# Refining a minibinder against a Rhodospirillales sensory transduction regulator

The binder covers a largely hydrophobic surface on a sensory transduction regulator from Rhodospirillales. Two target helices and a neighbouring strand form this surface, with charged and polar side chains around its rim.

Target sequence: MSQALETVAKLVHEVERGLPIAPGTLRMDDDGGVTVNRESVSSRHHFFLDGLMFHVSLMPRQDHTVFQIWAEVGYLPYSIESPQKRARLMTVLRATNGLDRAKFIVDEKQKILVLGQVEVEGAMTLADLMYETVQFLQEARPYLRALGECL

Starting minibinder, 68 residues: MEEYLIFKIKYKDIDYIFKFNPDGSFVSLKTSNGFEFSSSDYEFFLSLFADFLRMAENGEIEIEELEE

This is the structural model for those sequences.
């Protein structure tokens, strides 16, 4: 193992060792015994890409894991505000209808969102979560860029 | 002049290029398909690197050190 890799590995192990036990991980029964709380715990993360904040959730279920990712992309102007800008944005949004992983929607406040959800059998590692994130972003990127040029 | 610590990991069909400061703190993650991530949530990216370290210890992947 190179010295550079050892430097990073030491910090990674120190962070892992320093993490506190999450509240509710242990519980005491009526007899004073200690048991491990087996409730599923979701995790939430965020990152920034191209000026957007993406939210990622990993939600374990009994026999599978639900991965979700989403971001607020921008606002779709009303026709009164800018009919030309609205038309250009709508052209891009309609082009997304056939996408497999990514779904672009407009909510009731004219906010453009991009969403993704995947169900995976069994447990999902962070490496798998990151892989699914990259696959979602790869599909969404051309449309995110096209929308960004119109906004 | 600082030298960054740079590691390349191939997992499935994506190359992950992690960049760390000389003290080991996280800087960024780039992917072979052109994404670059930086985040105040550095604990997530450190935990991700830990997953790759465990996979490398098990012989499932290789971690390649790159030059700046």
């Amino acid at each position: 193992m190179s010295q550079a890799l050892e430097t990073v590995a030491k910090l990674v192990h120190e962070v892992e060792r320093g993490l506190p036990i999450a509240p509710g991980t242990l519980r005491m029964d009526d007899d004073g015994g200690v048991t491990v709380n087996r409730e599923s715990v979701s995790s939430r993360h965020h990152f920034f890409l191209d000026g957007l904040m993406f939210h990622v959730s990993l939600m374990p279920r009994q026999d599978h894991t639900v991965f979700q990712i989403w971001a607020e992309v921008g606002y779709l102007p009303y026709s009164i505000e800018s009919p030309q800008k609205r038309a250009r944005l709508m052209t891009v949004l309609r082009a997304t209808n056939g996408l497999d992983r990514a779904k672009f929607i407009v909510d009731e406040k004219q906010k453009i969102l991009v969403l993704g959800q995947v169900e995976v059998e069994g447990a999902m590692t962070l490496a798998d979560l990151m892989y699914e994130t990259v696959q979602f972003l790869q599909e969404a990127r051309p449309y995110l860029r096209a929308l960004g040029e119109c906004l | 002049m600082e030298e960054y610590l740079i590691f390349k990991i191939k997992y499935k069909d994506i190359d992950y290029i992690f960049k760390f400061n000389p003290d080991g703190s996280f800087v960024s993650l780039k992917t072979s398909n052109g994404f670059e991530f930086s985040s105040s949530d550095y604990e997530f990216f450190l935990s991700l690197f830990a997953d790759f370290l465990r996979m490398a210890e098990n012989g499932e992947i290789e971690i390649e050190e790159l030059e700046e």

All structures and shifts in binding described here are computed, not measured. Each variant is compared with the parent, the best design so far, and its changes are carried forward only if it does better. Changes always refer to the binder, and target residues are labelled as such.

## Variant 1

If the binder undergoes p.Phe44Leu, p.Leu46Ala and p.Arg54Lys, the complex is predicted to form about as readily. In the binder's helix, Leu44 gives up the phenylalanine's packing against target His45, Leu126 and Leu129, while Ala46 keeps target Val12 but loses Val15. Lys54 preserves the salt bridge to target Glu16. New contacts from a binder strand may offset the losses.

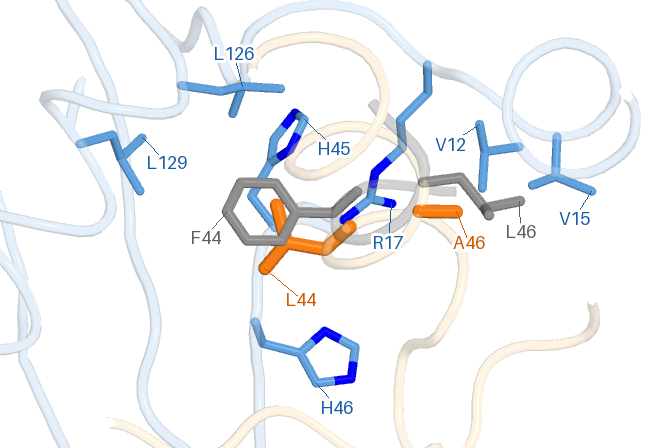
Changes p.Phe44Leu and p.Leu46Ala appear with old side chains in gray, new ones in orange, and target residues, including Val12, Val15, His45 and Leu126, in blue. Here and below, any dashes link polar atoms that lie close in one sampled model; the description keeps to bonds found in a majority of the models.

## Variant 2

Together, p.Phe44Leu and p.Leu46Met boost predicted affinity. Leu44 retains only target His45, but Met46 adds target Leu11 to the Val12 and Val15 that leucine covered. A long, flexible side chain may follow this hydrophobic helix face better, although neither change is tested alone. This variant becomes the parent.

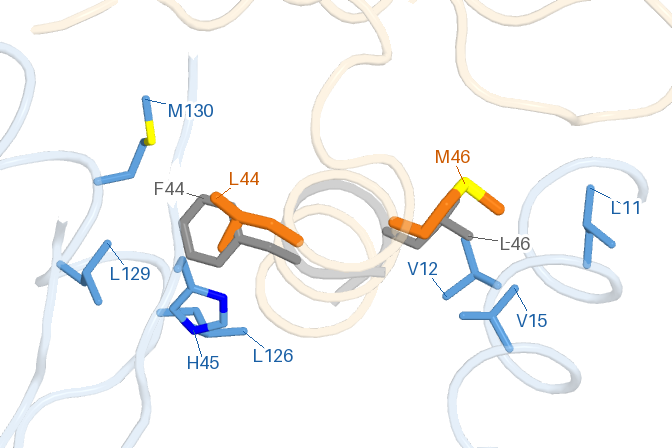
Changes p.Phe44Leu and p.Leu46Met are shown with target Leu11, Val12, Val15 and His45.

## Variant 3

With p.Phe35Tyr and p.Asp51Thr, predicted affinity worsens sharply. On its strand, Tyr35 keeps the ring's contacts and adds hydrogen bonds to the backbone of target Leu137 and Gln138. In the helix, Thr51 loses aspartate's hydrogen bond to the target Leu126 backbone. Threonine's branching may suit the helix poorly, or the tyrosine hydroxyl may be costly to bury.

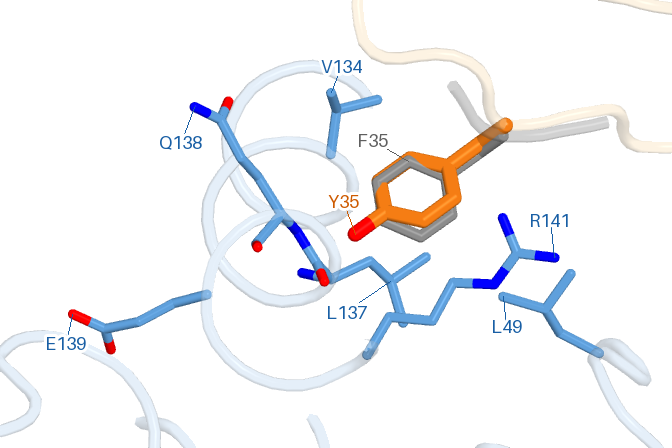
Change p.Phe35Tyr is shown with target Leu49, Leu137, Gln138 and Arg141.

## Variant 4

With the parent as the baseline, p.Asp41Asn, p.Ser47Leu and p.Asp51Ser raise predicted affinity. Where Ser47 only grazed the surface, Leu47 rests against target Val15, Glu16 and Leu19, plausibly burying more hydrophobic area. Loop residue 41 gains a hydrogen bond to the target His46 backbone, and the backbone bond from position 51 moves from target Leu126 to Ala127. All three changes enter the new parent.

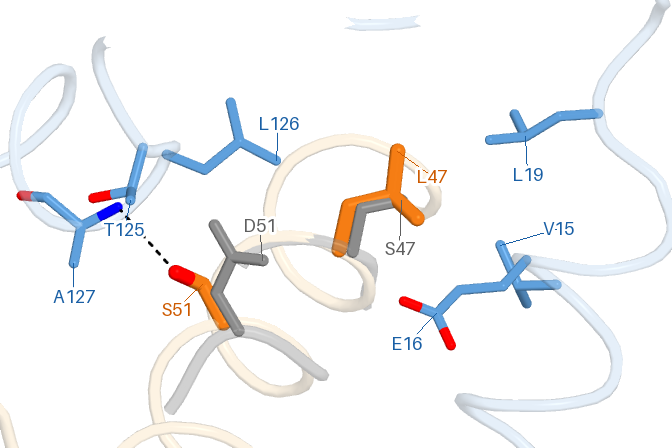
Changes p.Ser47Leu and p.Asp51Ser are shown with target Val15, Glu16, Leu19, Leu126 and Ala127.

## Variant 5

The modelled effect of p.Phe45Met, p.Leu47Phe and p.Glu65Asp is greatly reduced target engagement. Met45 still meets target Met130, and Asp65 still bonds to target Ser2. Phe47, however, loses target Val15, and binder Asn41 loses its backbone hydrogen bond. A rigid ring may fit position 47 less well than leucine.

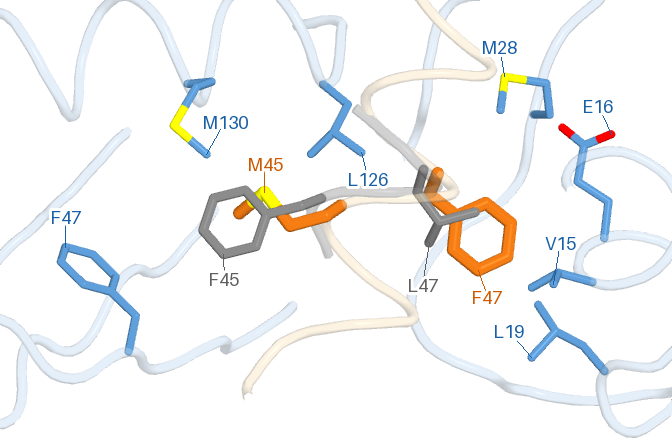
Changes p.Leu47Phe and p.Phe45Met are shown with target Val15, Glu16, Leu19 and Met130.

## Variant 6

In the variant carrying p.Asp13Glu and p.Phe20Ile, the predicted interaction is much weaker. The longer Glu13 drops the loop's hydrogen bond to target Tyr131. Ile20 still touches target Val8, but binder Leu5, Phe7 and Met46 each lose a contact along that same target helix, suggesting that the Phe20 ring supports the surrounding packing.

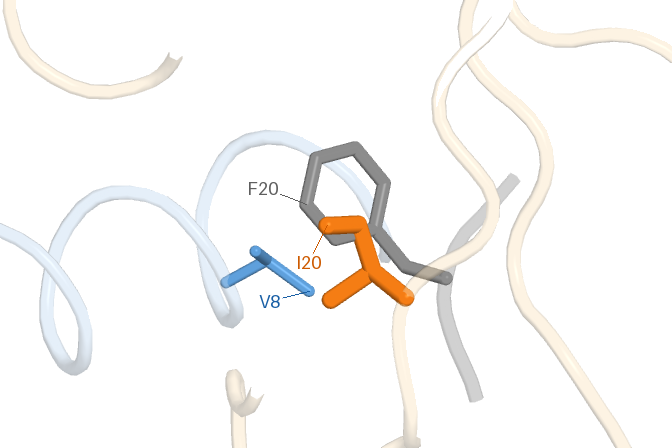
Change p.Phe20Ile is shown with target Val8.

## Variant 7

If the binder takes on p.Asn33Arg and p.Phe37Tyr, the complex is expected to form far less readily. The binder cannot be placed reliably, so its new contacts are unknown. In the parent, Asn33 hydrogen-bonds to target Gln138, and Phe37 nestles among target Phe47, Leu49, Met130 and Leu137. A bulky charge in the loop or a hydroxyl in that oily patch could be disruptive.

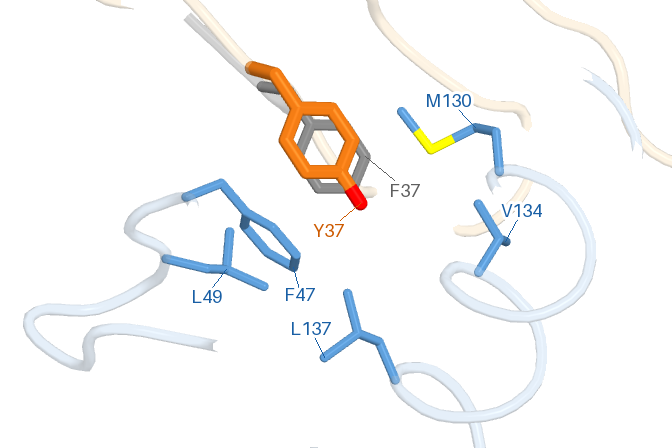
Change p.Phe37Tyr is shown with target Phe47, Leu49, Met130, Val134 and Leu137.

## Variant 8

The pair p.Lys12Ala and p.Tyr16Asn severely compromises predicted affinity, and no trustworthy bound arrangement emerges. Alanine cannot supply lysine's salt bridge to target Asp128 or match its reach across target Tyr131. Tyr16 only brushes the target in the parent, so asparagine may instead unsettle the binder's own strand.

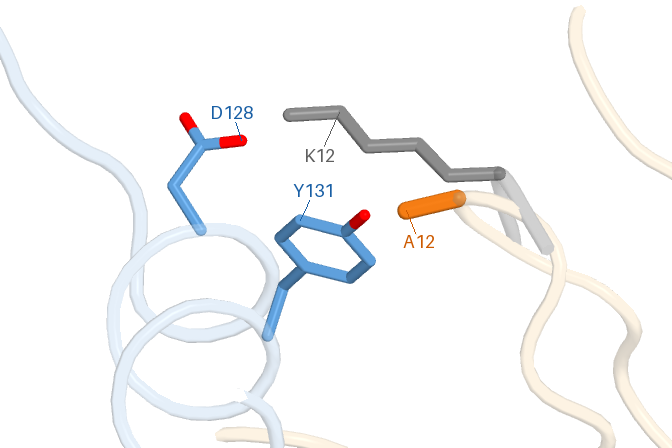
Change p.Lys12Ala is shown with target Asp128 and Tyr131, with the variant laid onto the parent's pose.

## Variant 9

After p.Phe49Tyr and p.Ser51Asn, computed affinity is far worse. Phe49 spans target Leu5, Val8 and Val12, whereas Tyr49 keeps only Val8, perhaps because these nonpolar side chains offer its hydroxyl no partner. Asn51 retains the bond to the target Ala127 backbone and adds contacts with target Val34 and Leu126, though its extra bulk may also carry a cost.

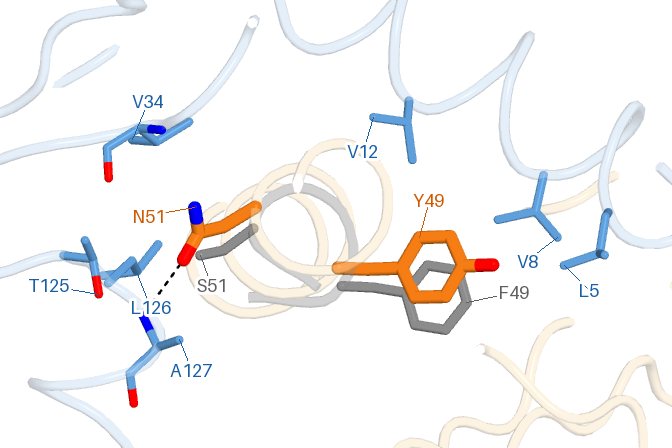
Changes p.Ser51Asn and p.Phe49Tyr are shown with target Leu5, Val8, Val12, Leu126 and Ala127.

## Variant 10

Relative to the parent, p.Asp13Ala, p.Phe49Ala and p.Leu53Val lower predicted affinity. Ala13 cannot bond to target Tyr131, and Ala49 no longer reaches target Leu5, Val8 or Val12. Val53 loses target Leu5 and only skims Ala9. Shortening both helix side chains probably leaves this hydrophobic face poorly covered.

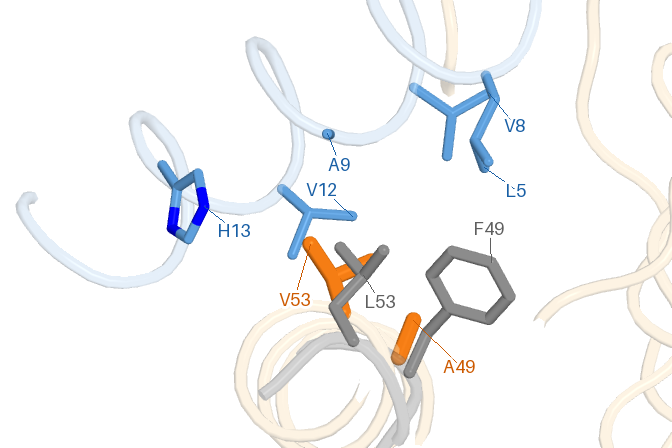
Changes p.Leu53Val and p.Phe49Ala are shown with target Leu5, Val8, Ala9 and Val12.

## Variant 11

Under p.Asp13Tyr and p.Phe45Val, modelled target engagement falls far below the parent's. Neither new side chain holds a stable contact, so the hydrogen bond to target Tyr131 and the packing against target Met130 both disappear. Valine may be too short to fill the space at position 45, and binder Ser51 also loses its backbone bond.

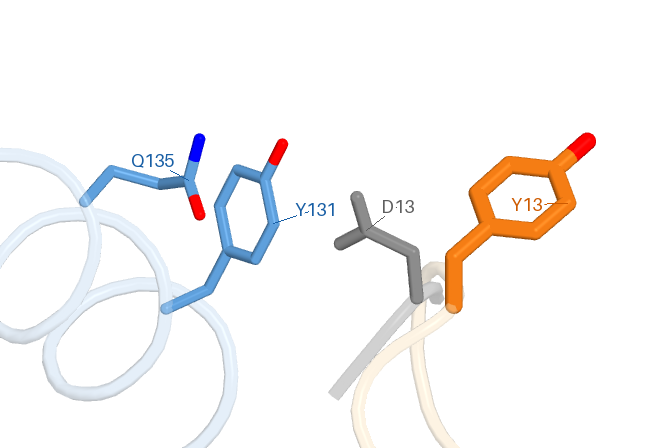
Change p.Asp13Tyr is shown with target Tyr131 and Gln135.

## Variant 12

In the variant with p.Glu36Leu and p.Ser39Ile, the predicted interaction is weakened. Strand position 36 only grazes target Leu49 before and after, and loop position 39 has no lasting contact in either design. Binder Ser51 loses its bond to target Ala127, but contacts at the changed positions do not explain the result.

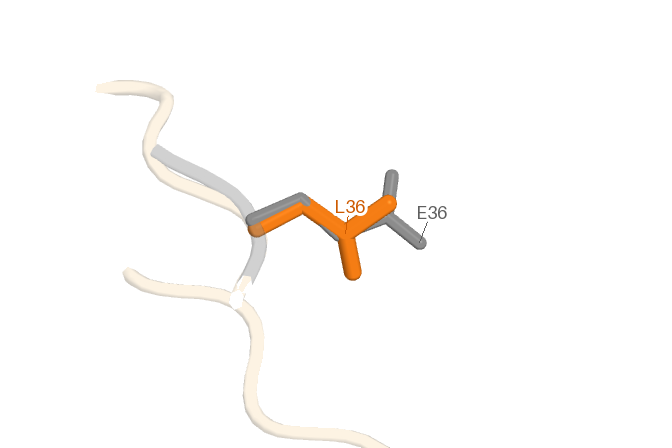
Change p.Glu36Leu is shown with no target residue near enough to draw.

## Variant 13

If the binder undergoes p.Tyr11Phe and p.Leu48Val, the complex is predicted to form more readily. On the first strand, Phe11 keeps target Ala127 but gives up Tyr131 and the hydrogen bond to Asp128. In the helix, Val48 keeps target Met130 while releasing Leu126 and Ala127. Meanwhile binder Tyr16 and Leu29 gain contact with target Met130, and binder Ser51 with target Leu126. The smaller side chains may let their neighbours settle closer. Both changes pass into the new parent.

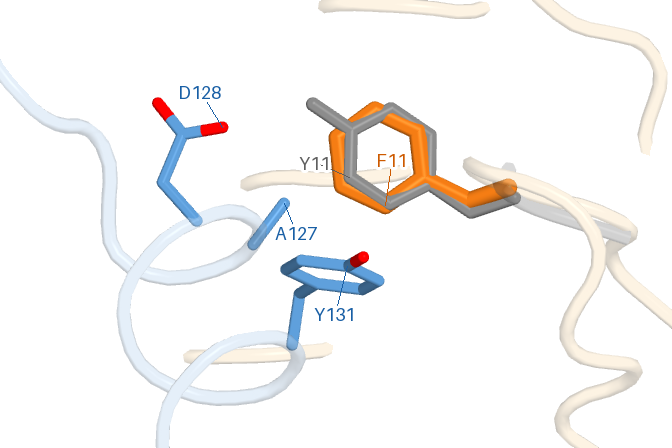
Change p.Tyr11Phe is shown with target Ala127, Asp128 and Tyr131.

## Variant 14

The changes p.Asp23Lys and p.Ser25Glu leave predicted affinity about the same. Lys23, like the aspartate, hardly reaches target Thr7 and Leu11, while Glu25 meets that leucine more fully than serine did. This loop probably lies too near the edge for the contact to matter much.

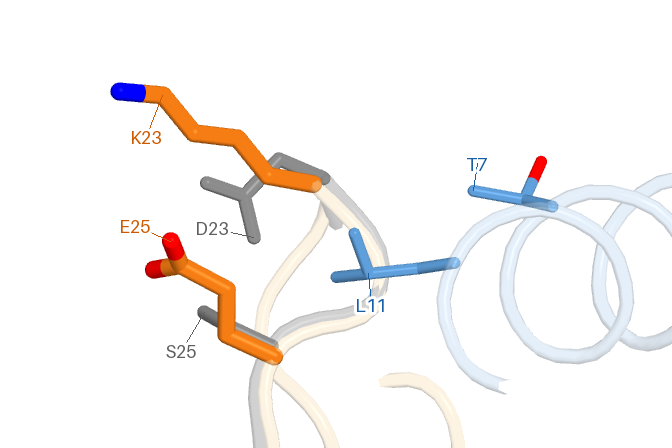
Changes p.Asp23Lys and p.Ser25Glu are shown with target Thr7 and Leu11.

## Variant 15

With p.Lys12Asn and p.Met55Lys, computed affinity is maintained. Asn12 loses the salt bridge to target Asp128 but stays against Tyr131. Lys55 lies along target Thr125 and Ala127, where methionine made only a glancing contact. Either the salt bridge contributes little or the new contacts compensate.

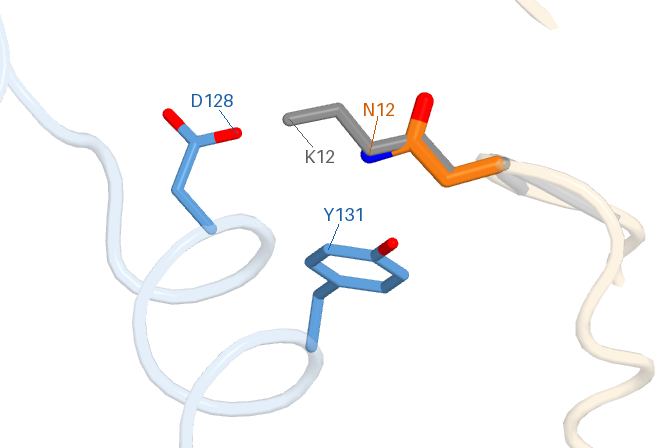
Change p.Lys12Asn is shown with target Asp128 and Tyr131.

## Variant 16

Introducing p.Tyr16Met and p.Gly34Gln keeps predicted affinity near the parent's baseline. Met16 takes over the packing against target Met130, suggesting that a sizeable nonpolar side chain can replace the ring. Gln34 loses glycine's backbone hydrogen bond to target Arg141, while binder Asp13 regains its bond to target Tyr131.

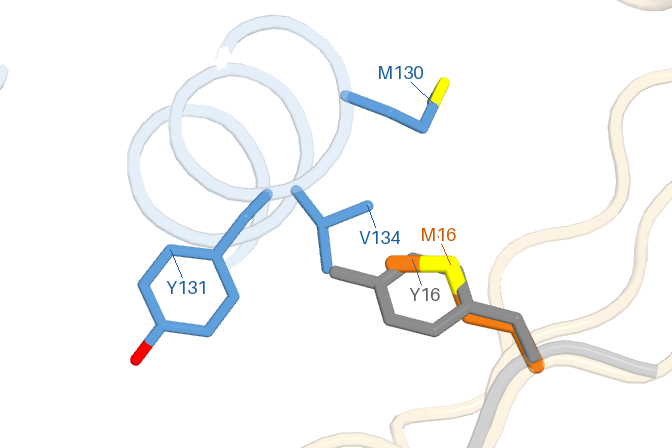
Change p.Tyr16Met is shown with target Met130, Tyr131 and Val134.

## Variant 17

The predicted effect of p.Val48Met and p.Ser51Trp is a large drop in target engagement. Met48 touches target Met130, as valine did. Trp51 spreads over target Met28, Thr125, Leu126 and Ala127 but forfeits serine's hydrogen bond to the backbone. The large ring may crowd a spot where the two proteins approach closely.

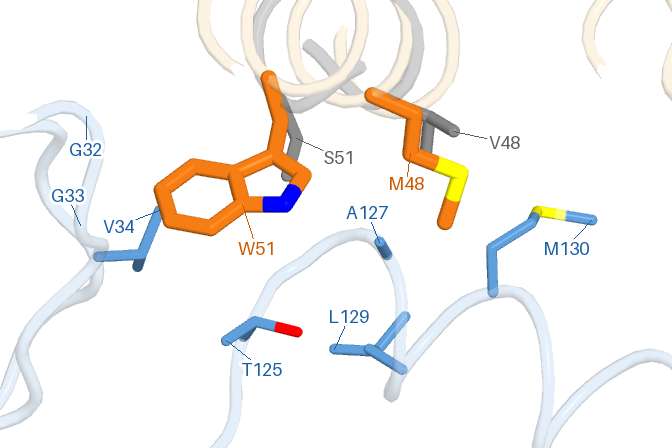
Changes p.Ser51Trp and p.Val48Met are shown with target Val34, Thr125, Ala127 and Met130.

## Variant 18

In the variant combining p.Phe11Leu and p.Phe52Ile, the modelled interaction is greatly weakened. Both parent rings lie against target Ala127. Leu11 keeps that contact, but Ile52 nearly loses it. Broad aromatic faces may enclose the small alanine better than branched side chains do.

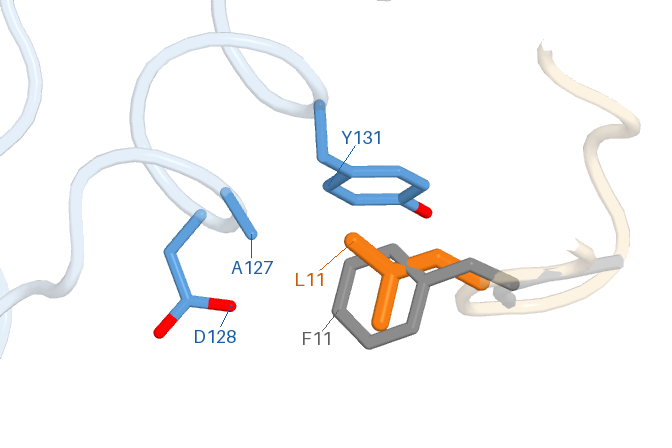
Change p.Phe11Leu is shown with target Ala127, Asp128 and Tyr131.

## Variant 19

If the binder receives p.Ile17Thr, p.Ser40Glu and p.Ala50Gly, the complex is expected to form about as readily. Position 17 stays clear of the target. Glu40 gains packing against target Phe48, while Gly50 loses most of alanine's contact with target Glu16. These effects may cancel, and the parent stands.

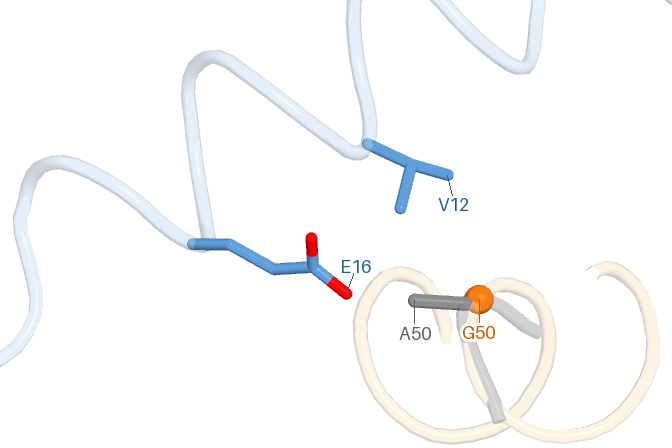
Change p.Ala50Gly is shown with target Val12 and Glu16.

## What the target wants from a binder

The best design is variant 13, predicted to bind far better than the start, with a confidently modelled interface. It carries p.Tyr11Phe, p.Asp41Asn, p.Phe44Leu, p.Leu46Met, p.Ser47Leu, p.Leu48Val and p.Asp51Ser.

Final sequence: MEEYLIFKIKFKDIDYIFKFNPDGSFVSLKTSNGFEFSSSNYELFMLVFASFLRMAENGEIEIEELEE

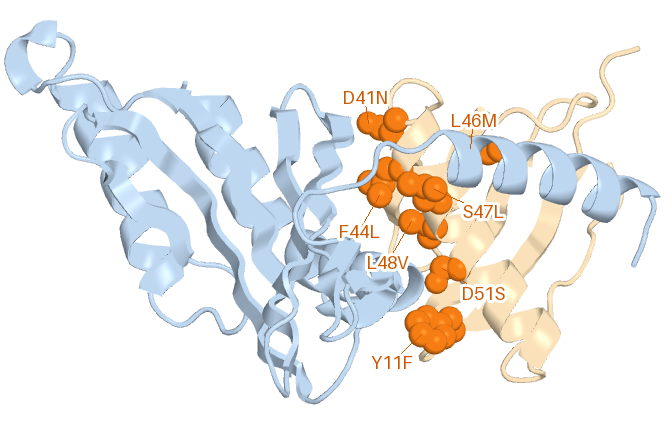
The whole final complex is shown with the target in pale blue, the binder in pale orange, and side chains that differ from the start as orange spheres.

The predictions favor closely fitted hydrophobic coverage, although every variant combines changes, so preferences at single positions remain inferences. Along the target helix bearing Leu5, Val8 and Val15, they favor binder Phe20, Met46, Leu47, Phe49 and Leu53. Across target Phe47, Met130 and Leu137, they favor phenylalanines at binder positions 35, 37 and 45, with the compact Leu44 and Val48 nearby. Around target Ala127, they favor binder Phe11 and Phe52, plus a small Ser51 that hydrogen-bonds to the backbone.

Polar contacts at the rim look more negotiable, since bonds to target Asp128, Tyr131 and Arg141 each disappear in some variant without a predicted penalty. The predictions disfavor combinations that add hydroxyls to the phenylalanines at binder positions 35, 37 or 49, shrink the rings at 20, 45, 49 or 52, or enlarge Ser51, even when the new side chain touches more of the target.